Engineer: How does a helical binder grip a surface where small hydrophobic side chains lie among charged groups and exposed backbone? That is the problem on KdsC, the 3-deoxy-D-manno-octulosonate 8-phosphate phosphatase.

The target sequence is: MPALSFPPELLLKAQGGAQGLKAAIFDVDGVLTDGRIYIGADGESVKAFSTLDGHGLKLLRQAGIEPVVITGRDSPAVRRRVADLGLAEAVYGVHDKLAAAAALLARRGWAWDELAAIGDDWPDLPLLVRAGFACAPANAHVEVKAVAQHVTTASGGHGAAREFCDLLLVACGRYEALLRGHLTSLDTA

The starting minibinder, the first parent, has 67 residues forming two helices joined by a loop: SEEEELRREQRRLHKEFRRALRPVYGSKDALSEDGALRMYFIRRQYRREMQDIEERMRRLEERRRRR

In silico complex, binder last:
């Protein structure tokens, strides 16, 4: 048995609708980061990301749950991070996250109850109230936590997204196999 | 047992939550403001009730640790 476990009722929530989850939507600031932005004279300077979170996103994709970034900022750092992680779906500079998500669903043939979403602030509410599974990091605004089915123990930028990924992987039944695969996946060794 | 009763209550709430959301997802107005408001209030109610059960589970665990 893996060391990680979740309450059975939480796992049922995280399975999504009858057809399971097809995608998980991540905000960046306050989810993949701690919510601080570093502004220099020429604009945003850097962002700090957790490597555990990045690995979680990659594992979701291996499990068939597409990781999607939808962010209000058009940040060169985020574009670079998305490229480094090899993510196929990202929308930047979006003021209307609902429209962006609806367009994605139409293009991919996904239903709202086949989505999970994690967000920390009011712009995420349109997604969170509609997603099949809604999650908020520990640092989320109180109104966002109020509609979440799970609030992570970890804060954004400090493992919240990884915790969300792990939960989804356990709920879809892929966690143990992926873990075991990493014990044996060094084909250059 | 007391834990089993609490877990049964959690499962009942989840089932009720899913049943309450089903008509809104089945509506062409899932993207509408009215649909969003219904989902918002359903989720807030569910969160409050689930938090109450989670607190009762925490107090149960504390009592067991003190014995």

Analyst: All structures and binding outcomes here are computed, and none has been tested experimentally. Substitutions are always in the binder, and the residues they contact belong to the target.

Engineer: Is the Arg7Leu variant a stronger binder?

Analyst: No, it is predicted to bind about as well, so the parent stays. Arg7, in the first helix, forms a salt bridge with target Glu9, which leucine only grazes. That charge pair seems dispensable.

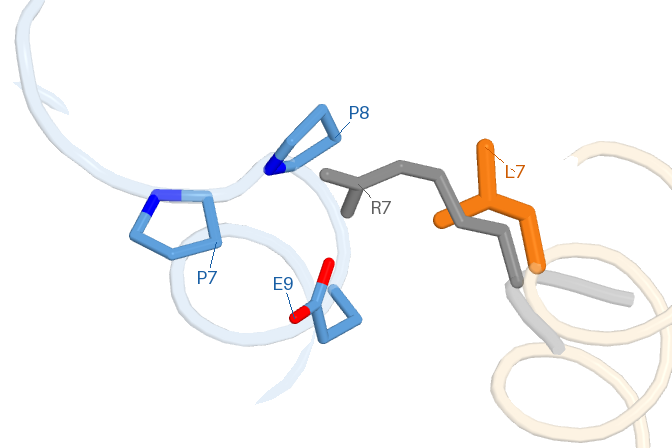
Arg7Leu near target Pro7, Pro8 and Glu9, with the old side chain gray, the new one orange and the target blue. Here and below, any dashes link polar atoms that lie close in one sampled model; only those that persist from model to model count as bonds in the text.

Engineer: Were the binder to carry Leu31Asp, how would it fare?

Analyst: Likely on par with the parent, which stays. Leu31, in the loop, rests against target Trp112 and hydrogen-bonds through its backbone to Arg130. Aspartate hardly reaches either, apparently at little cost.

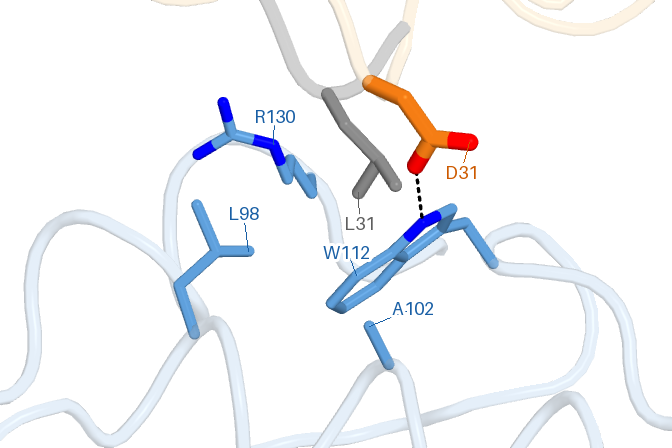
Leu31Asp with target Leu98, Ala102, Trp112 and Arg130.

Engineer: Can Gln10Arg, Ala36Leu and Arg43Glu together be regarded as beneficial?

Analyst: No, they are predicted to be highly detrimental, and no reliable complex emerges. In the parent, Gln10 hydrogen-bonds to target Glu9, Ala36 skims Val129 and Arg130, and Arg43 hydrogen-bonds to Gln149 and the backbone of Val129 and Ala131. Glutamate cannot donate those bonds, but no single substitution can be blamed.

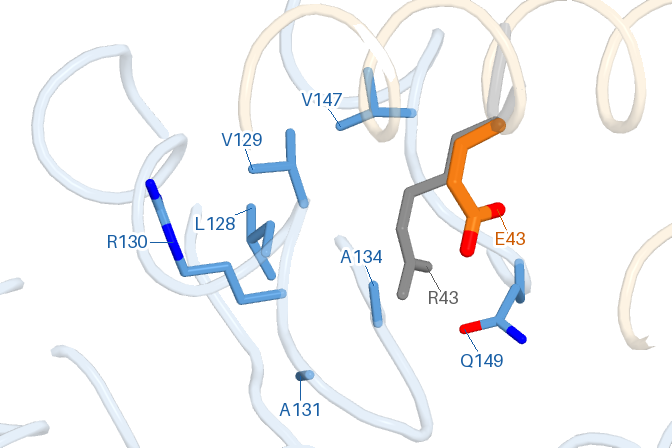
Arg43Glu overlaid on the parent's pose, near target Val129, Ala131 and Gln149.

Engineer: Do Ala30Leu, Leu31Gly and Met39Phe hurt or help?

Analyst: They hurt predicted binding, and the variant's placement is uncertain. The parent's Ala30 and Leu31 hold target Arg130 through their backbone, while Met39, in the second helix, lies on Val129 and Arg130. Glycine might loosen the loop, or phenylalanine might crowd the site.

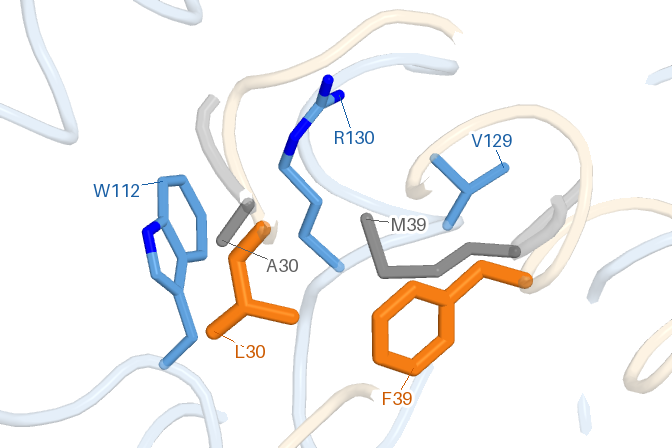
Met39Phe and Ala30Leu with target Trp112, Val129 and Arg130.

Engineer: Does Arg43Ser make the binder stickier?

Analyst: Yes, far stickier by prediction, and it becomes the parent. Serine gives up arginine's hydrogen bonds and keeps only the contact with target Val147. Contacts along the first helix rearrange too, with binder Arg11 meeting target Pro7 and binder Leu21 meeting target Lys13. Perhaps the bulky arginine prevents a better overall fit.

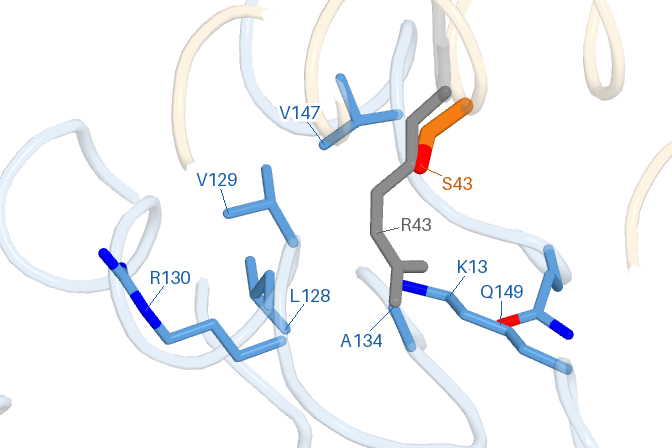
Arg43Ser near target Val129, Val147 and Gln149.

Engineer: True or false: a variant with His14Tyr and Ala36Thr would outperform the parent.

Analyst: True, in the prediction, and both are carried forward. His14 contacts target Leu10, whereas tyrosine lies against Glu9 and Leu12. Threonine, fuller than alanine and bearing a hydroxyl, touches Pro126 and hydrogen-bonds to Arg130. The binder also shifts, pairing its Arg18 with target Asp113. Either substitution could drive the gain.

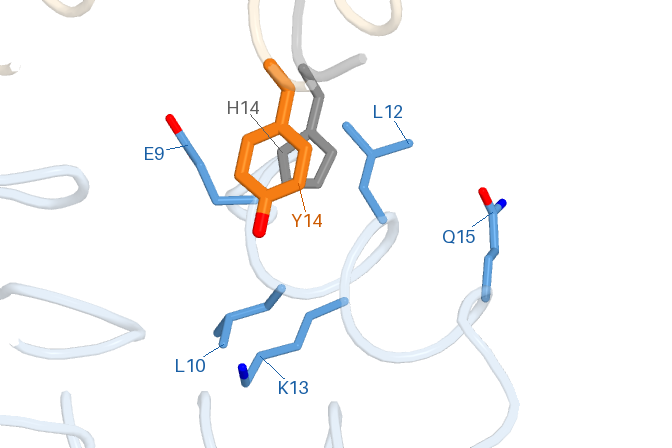
His14Tyr near target Glu9, Leu10 and Leu12.

Engineer: Is a variant with Ala30Lys, Tyr40Phe and Arg47Phe a stronger binder?

Analyst: No, it is predicted to be much weaker. The binder shifts, and position 30 loses its backbone bond to target Arg130. Phe40 keeps tyrosine's hydrophobic contacts but cannot bond to Glu143. Phe47 lacks arginine's salt bridge with Glu9 and hydrogen bond to the Ala148 backbone. Any of these losses may contribute.

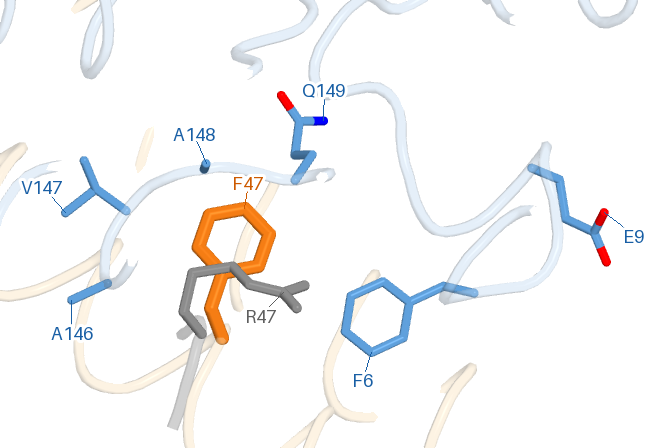
Arg47Phe near target Glu9, Ala146, Ala148 and Gln149.

Engineer: How would the binder fare with Leu31Asp and Tyr40His?

Analyst: Likely far worse than the parent. Leu31 now nestles against target Leu98, Ala102 and Trp112, which aspartate scarcely touches. Tyr40 spans Leu125, Val129 and Val147 and bonds to Glu143, while histidine retains only Val129. Aspartate's earlier tolerance points toward histidine as the problem, though the loop's surroundings have changed.

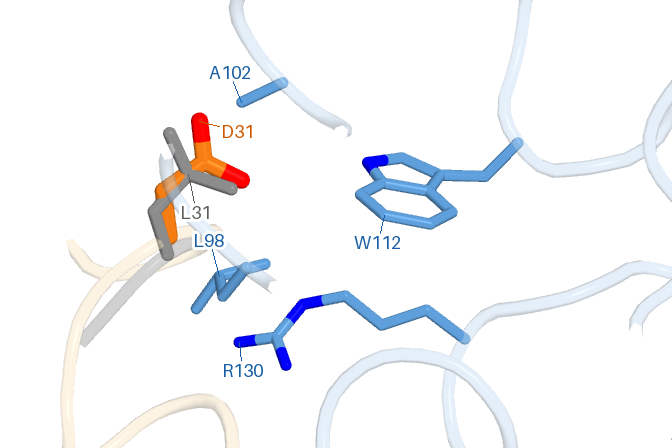
Leu31Asp beside target Leu98, Ala102, Trp112 and Arg130.

Engineer: Are Thr36Glu, Ser43Arg and Glu61Arg beneficial as a set?

Analyst: No, the predicted effect is severely detrimental. Glu36 forms a salt bridge with target Arg130 but loses Pro126, and position 61 stays clear of the target. Arg43 regains its hydrogen bonds, yet binder Tyr40 leaves target Leu125 and binder Leu31 leaves target Ala102. This fits the idea that arginine props the surfaces apart, without isolating it.

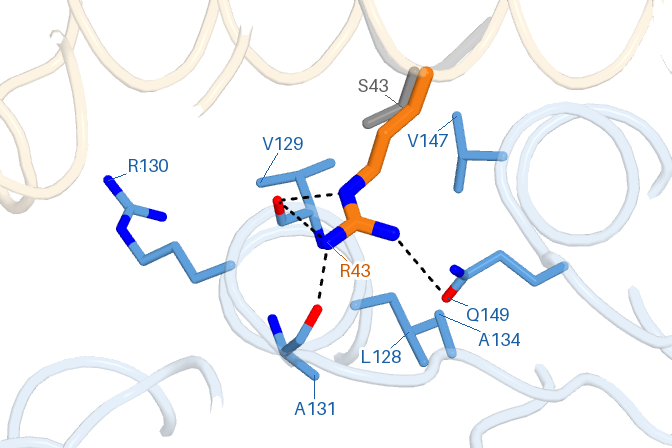
Ser43Arg near target Val129, Ala131, Val147 and Gln149.

Engineer: Say whether Gln10Lys with Arg47Leu hurts or helps.

Analyst: The pair hurts predicted binding badly. Gln10 sits against target Pro8, which lysine only brushes. Leu47 still touches Val147, Ala148 and Gln149 but cannot reproduce arginine's polar bonds. The binder shifts, and its Ser32 releases target Arg130, so the damage seems to spread to the loop.

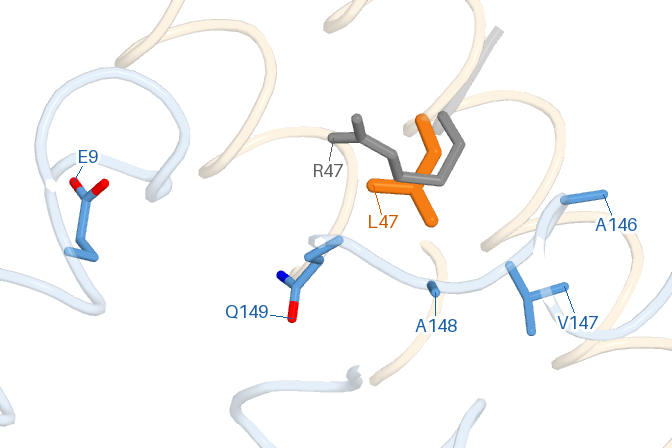
Arg47Leu near target Glu9, Val147, Ala148 and Gln149.

Engineer: Do Leu21Lys, Tyr25Leu and Met39Leu make it stickier?

Analyst: Yes, it is predicted to be stickier, and this becomes the parent. Leu21 has no stable partner, whereas lysine donates a hydrogen bond to the backbone of target Val129. Leu25 stays against Arg130 but gives up tyrosine's bond to that backbone and its Trp112 contact. Leu39 covers Val129 and Arg130 as methionine does. The lysine bond is a plausible contributor, but credit cannot be divided.

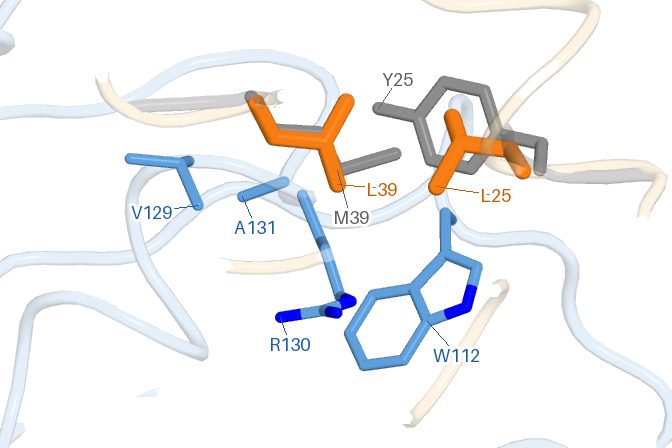
Tyr25Leu and Met39Leu with target Trp112, Val129 and Arg130.

Engineer: True or false: Ala30Arg, Leu39Gln and Arg47His would outperform the parent.

Analyst: False, they are expected to underperform by a wide margin. Position 30 keeps its backbone bond to target Arg130, but polar Gln39 loses leucine's contact with that residue. His47 still bonds to the Ala148 backbone while losing Val147 and Gln149. Reduced surface coverage may explain the drop.

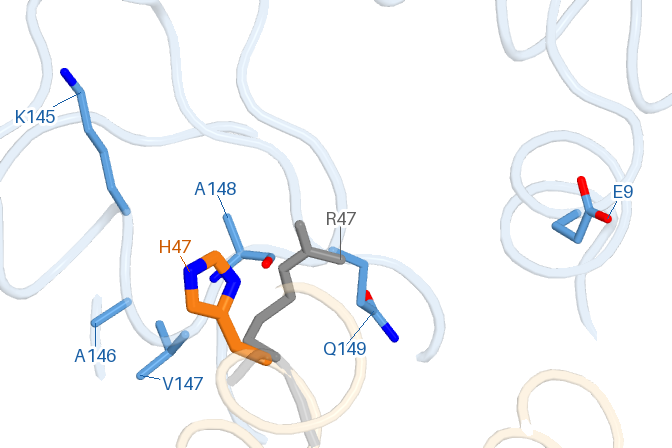
Arg47His near target Ala146, Val147, Ala148 and Gln149.

Engineer: Is the Arg18Leu variant a stronger binder?

Analyst: No, predicted binding is about the same, and arginine stays. Leucine gives up the salt bridge with target Asp113 and finds no replacement. Water may compete well enough to make that bridge worth little.

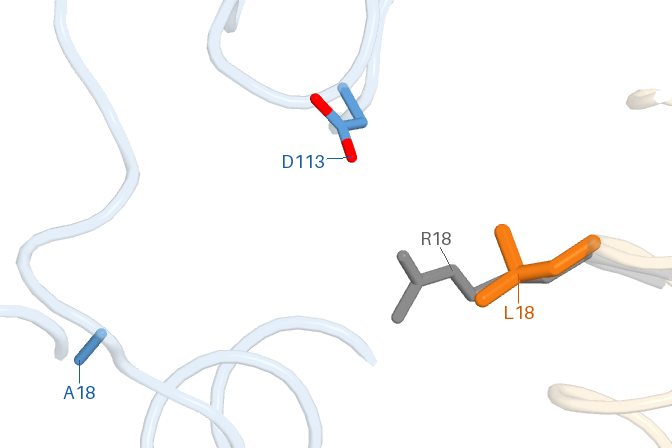
Arg18Leu with target Ala18 and Asp113.

Engineer: How would Tyr40Lys fare?

Analyst: Likely worse than the parent. Lysine turns the hydrogen bond with target Glu143 into a salt bridge and keeps Val147, but loses Leu125 and Val129. First-helix contacts also change. Charge pairing apparently cannot replace a ring covering this hydrophobic patch.

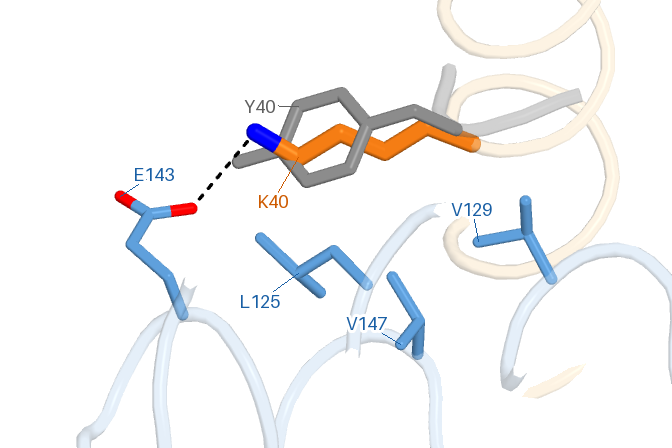
Tyr40Lys with target Leu125, Val129, Glu143 and Val147.

Engineer: Can Phe17Ala with Tyr40Asp be regarded as beneficial?

Analyst: No, it is predicted to be very detrimental, with no dependable binding arrangement. Phe17 only skims target Gln149, though it might support the binder's fold. Asp40 would bring negative charge near Glu143 and the hydrophobic patch, making it a suspect, but the pair is not separated.

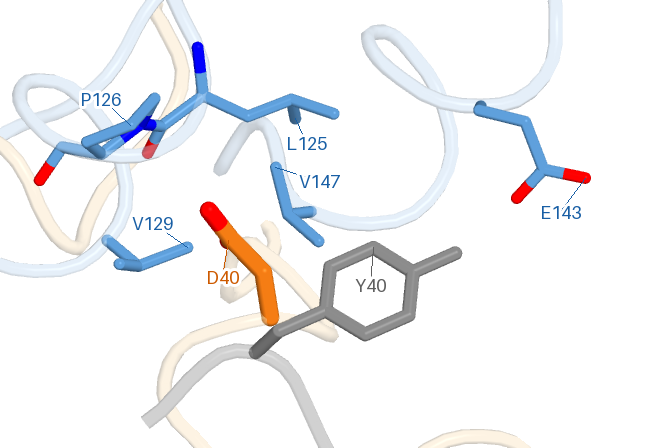
Tyr40Asp overlaid on the parent's pose, near target Leu125, Val129, Glu143 and Val147.

Engineer: Does Lys28Pro hurt or help?

Analyst: Neither, according to the prediction, so lysine stays. This loop position makes no lasting target contact with either residue, and it seems to tolerate proline's rigidity.

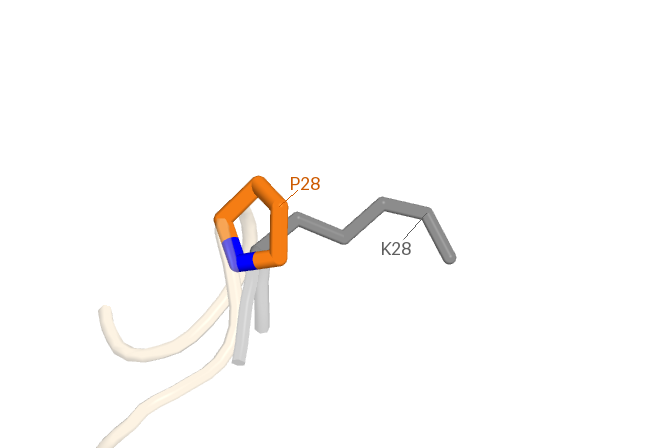
Lys28Pro, with no target residue close enough to draw.

Engineer: Do Tyr14Asp, Ser43Pro and Arg47His make the binder stickier?

Analyst: No, far less sticky by prediction, and no trustworthy complex emerges. Aspartate would replace a ring lying on target Glu9 and Leu12 with a charge that repels Glu9. Proline could distort the second helix beside Val147, and histidine lacks arginine's reach. Their separate costs are unknown.

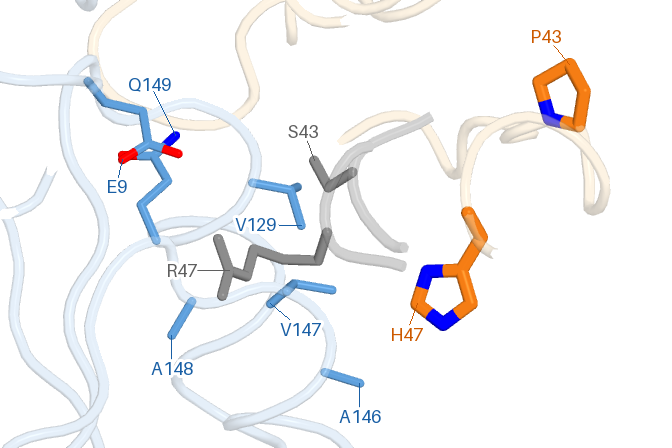
Arg47His and Ser43Pro overlaid on the parent's pose, near target Ala146, Val147 and Gln149.

Engineer: True or false: Tyr40Phe with Glu54Met would outperform the parent.

Analyst: False, the two are predicted to roughly tie, so the parent stays. Phenylalanine keeps target Leu125, Val129 and Val147 without the Glu143 bond. Met54 touches Pro8, where glutamate has no steady partner. The ring seems to matter more than its hydroxyl, unless methionine masks a loss.

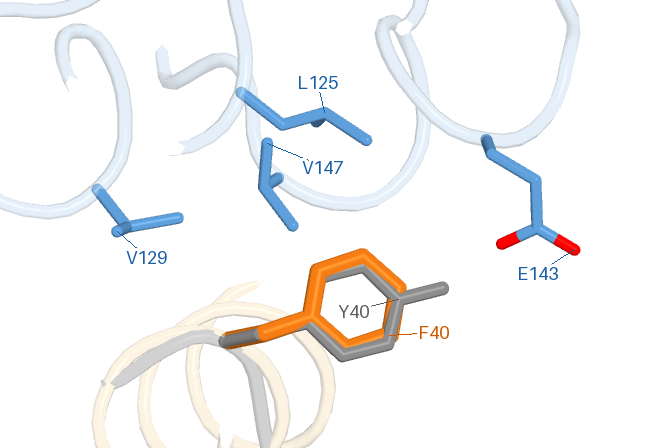
Tyr40Phe with target Leu125, Val129, Glu143 and Val147.

Engineer: Which design is best overall?

Analyst: The one carrying His14Tyr, Leu21Lys, Tyr25Leu, Ala36Thr, Met39Leu and Arg43Ser. It is predicted to bind far better than the start, with a confidently modeled interface.

Its sequence is: SEEEELRREQRRLYKEFRRAKRPVLGSKDALSEDGTLRLYFISRQYRREMQDIEERMRRLEERRRRR

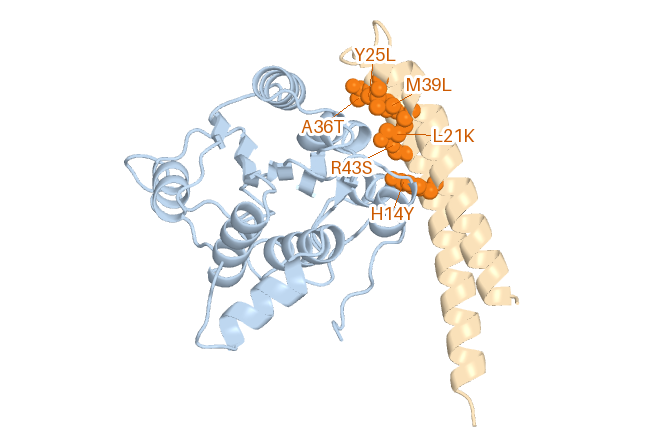
The final complex, with the target pale blue, the binder pale orange and side chains that differ from the start as orange spheres.

Engineer: What does this target want from a binder?

Analyst: The predictions favor an aromatic ring at binder position 40, covering target Leu125, Val129 and Val147, and a small serine at 43 beside Val147. They also favor keeping Arg47 along target Ala146 to Gln149, although its replacements all come with other substitutions.

Around target Val129 and Arg130, the favored binder has Lys21 and Thr36 for hydrogen bonds, hydrophobic Leu25 and Leu39, and a loop whose backbone holds Arg130. Its Tyr14 covers target Glu9 and Leu12. Support for these choices comes from combined substitutions.

The salt bridges from binder positions 7 and 18 appear optional. The predictions argue against arginine at 43 and against trading the ring at 40 for a charge, even when the exchange offers a salt bridge.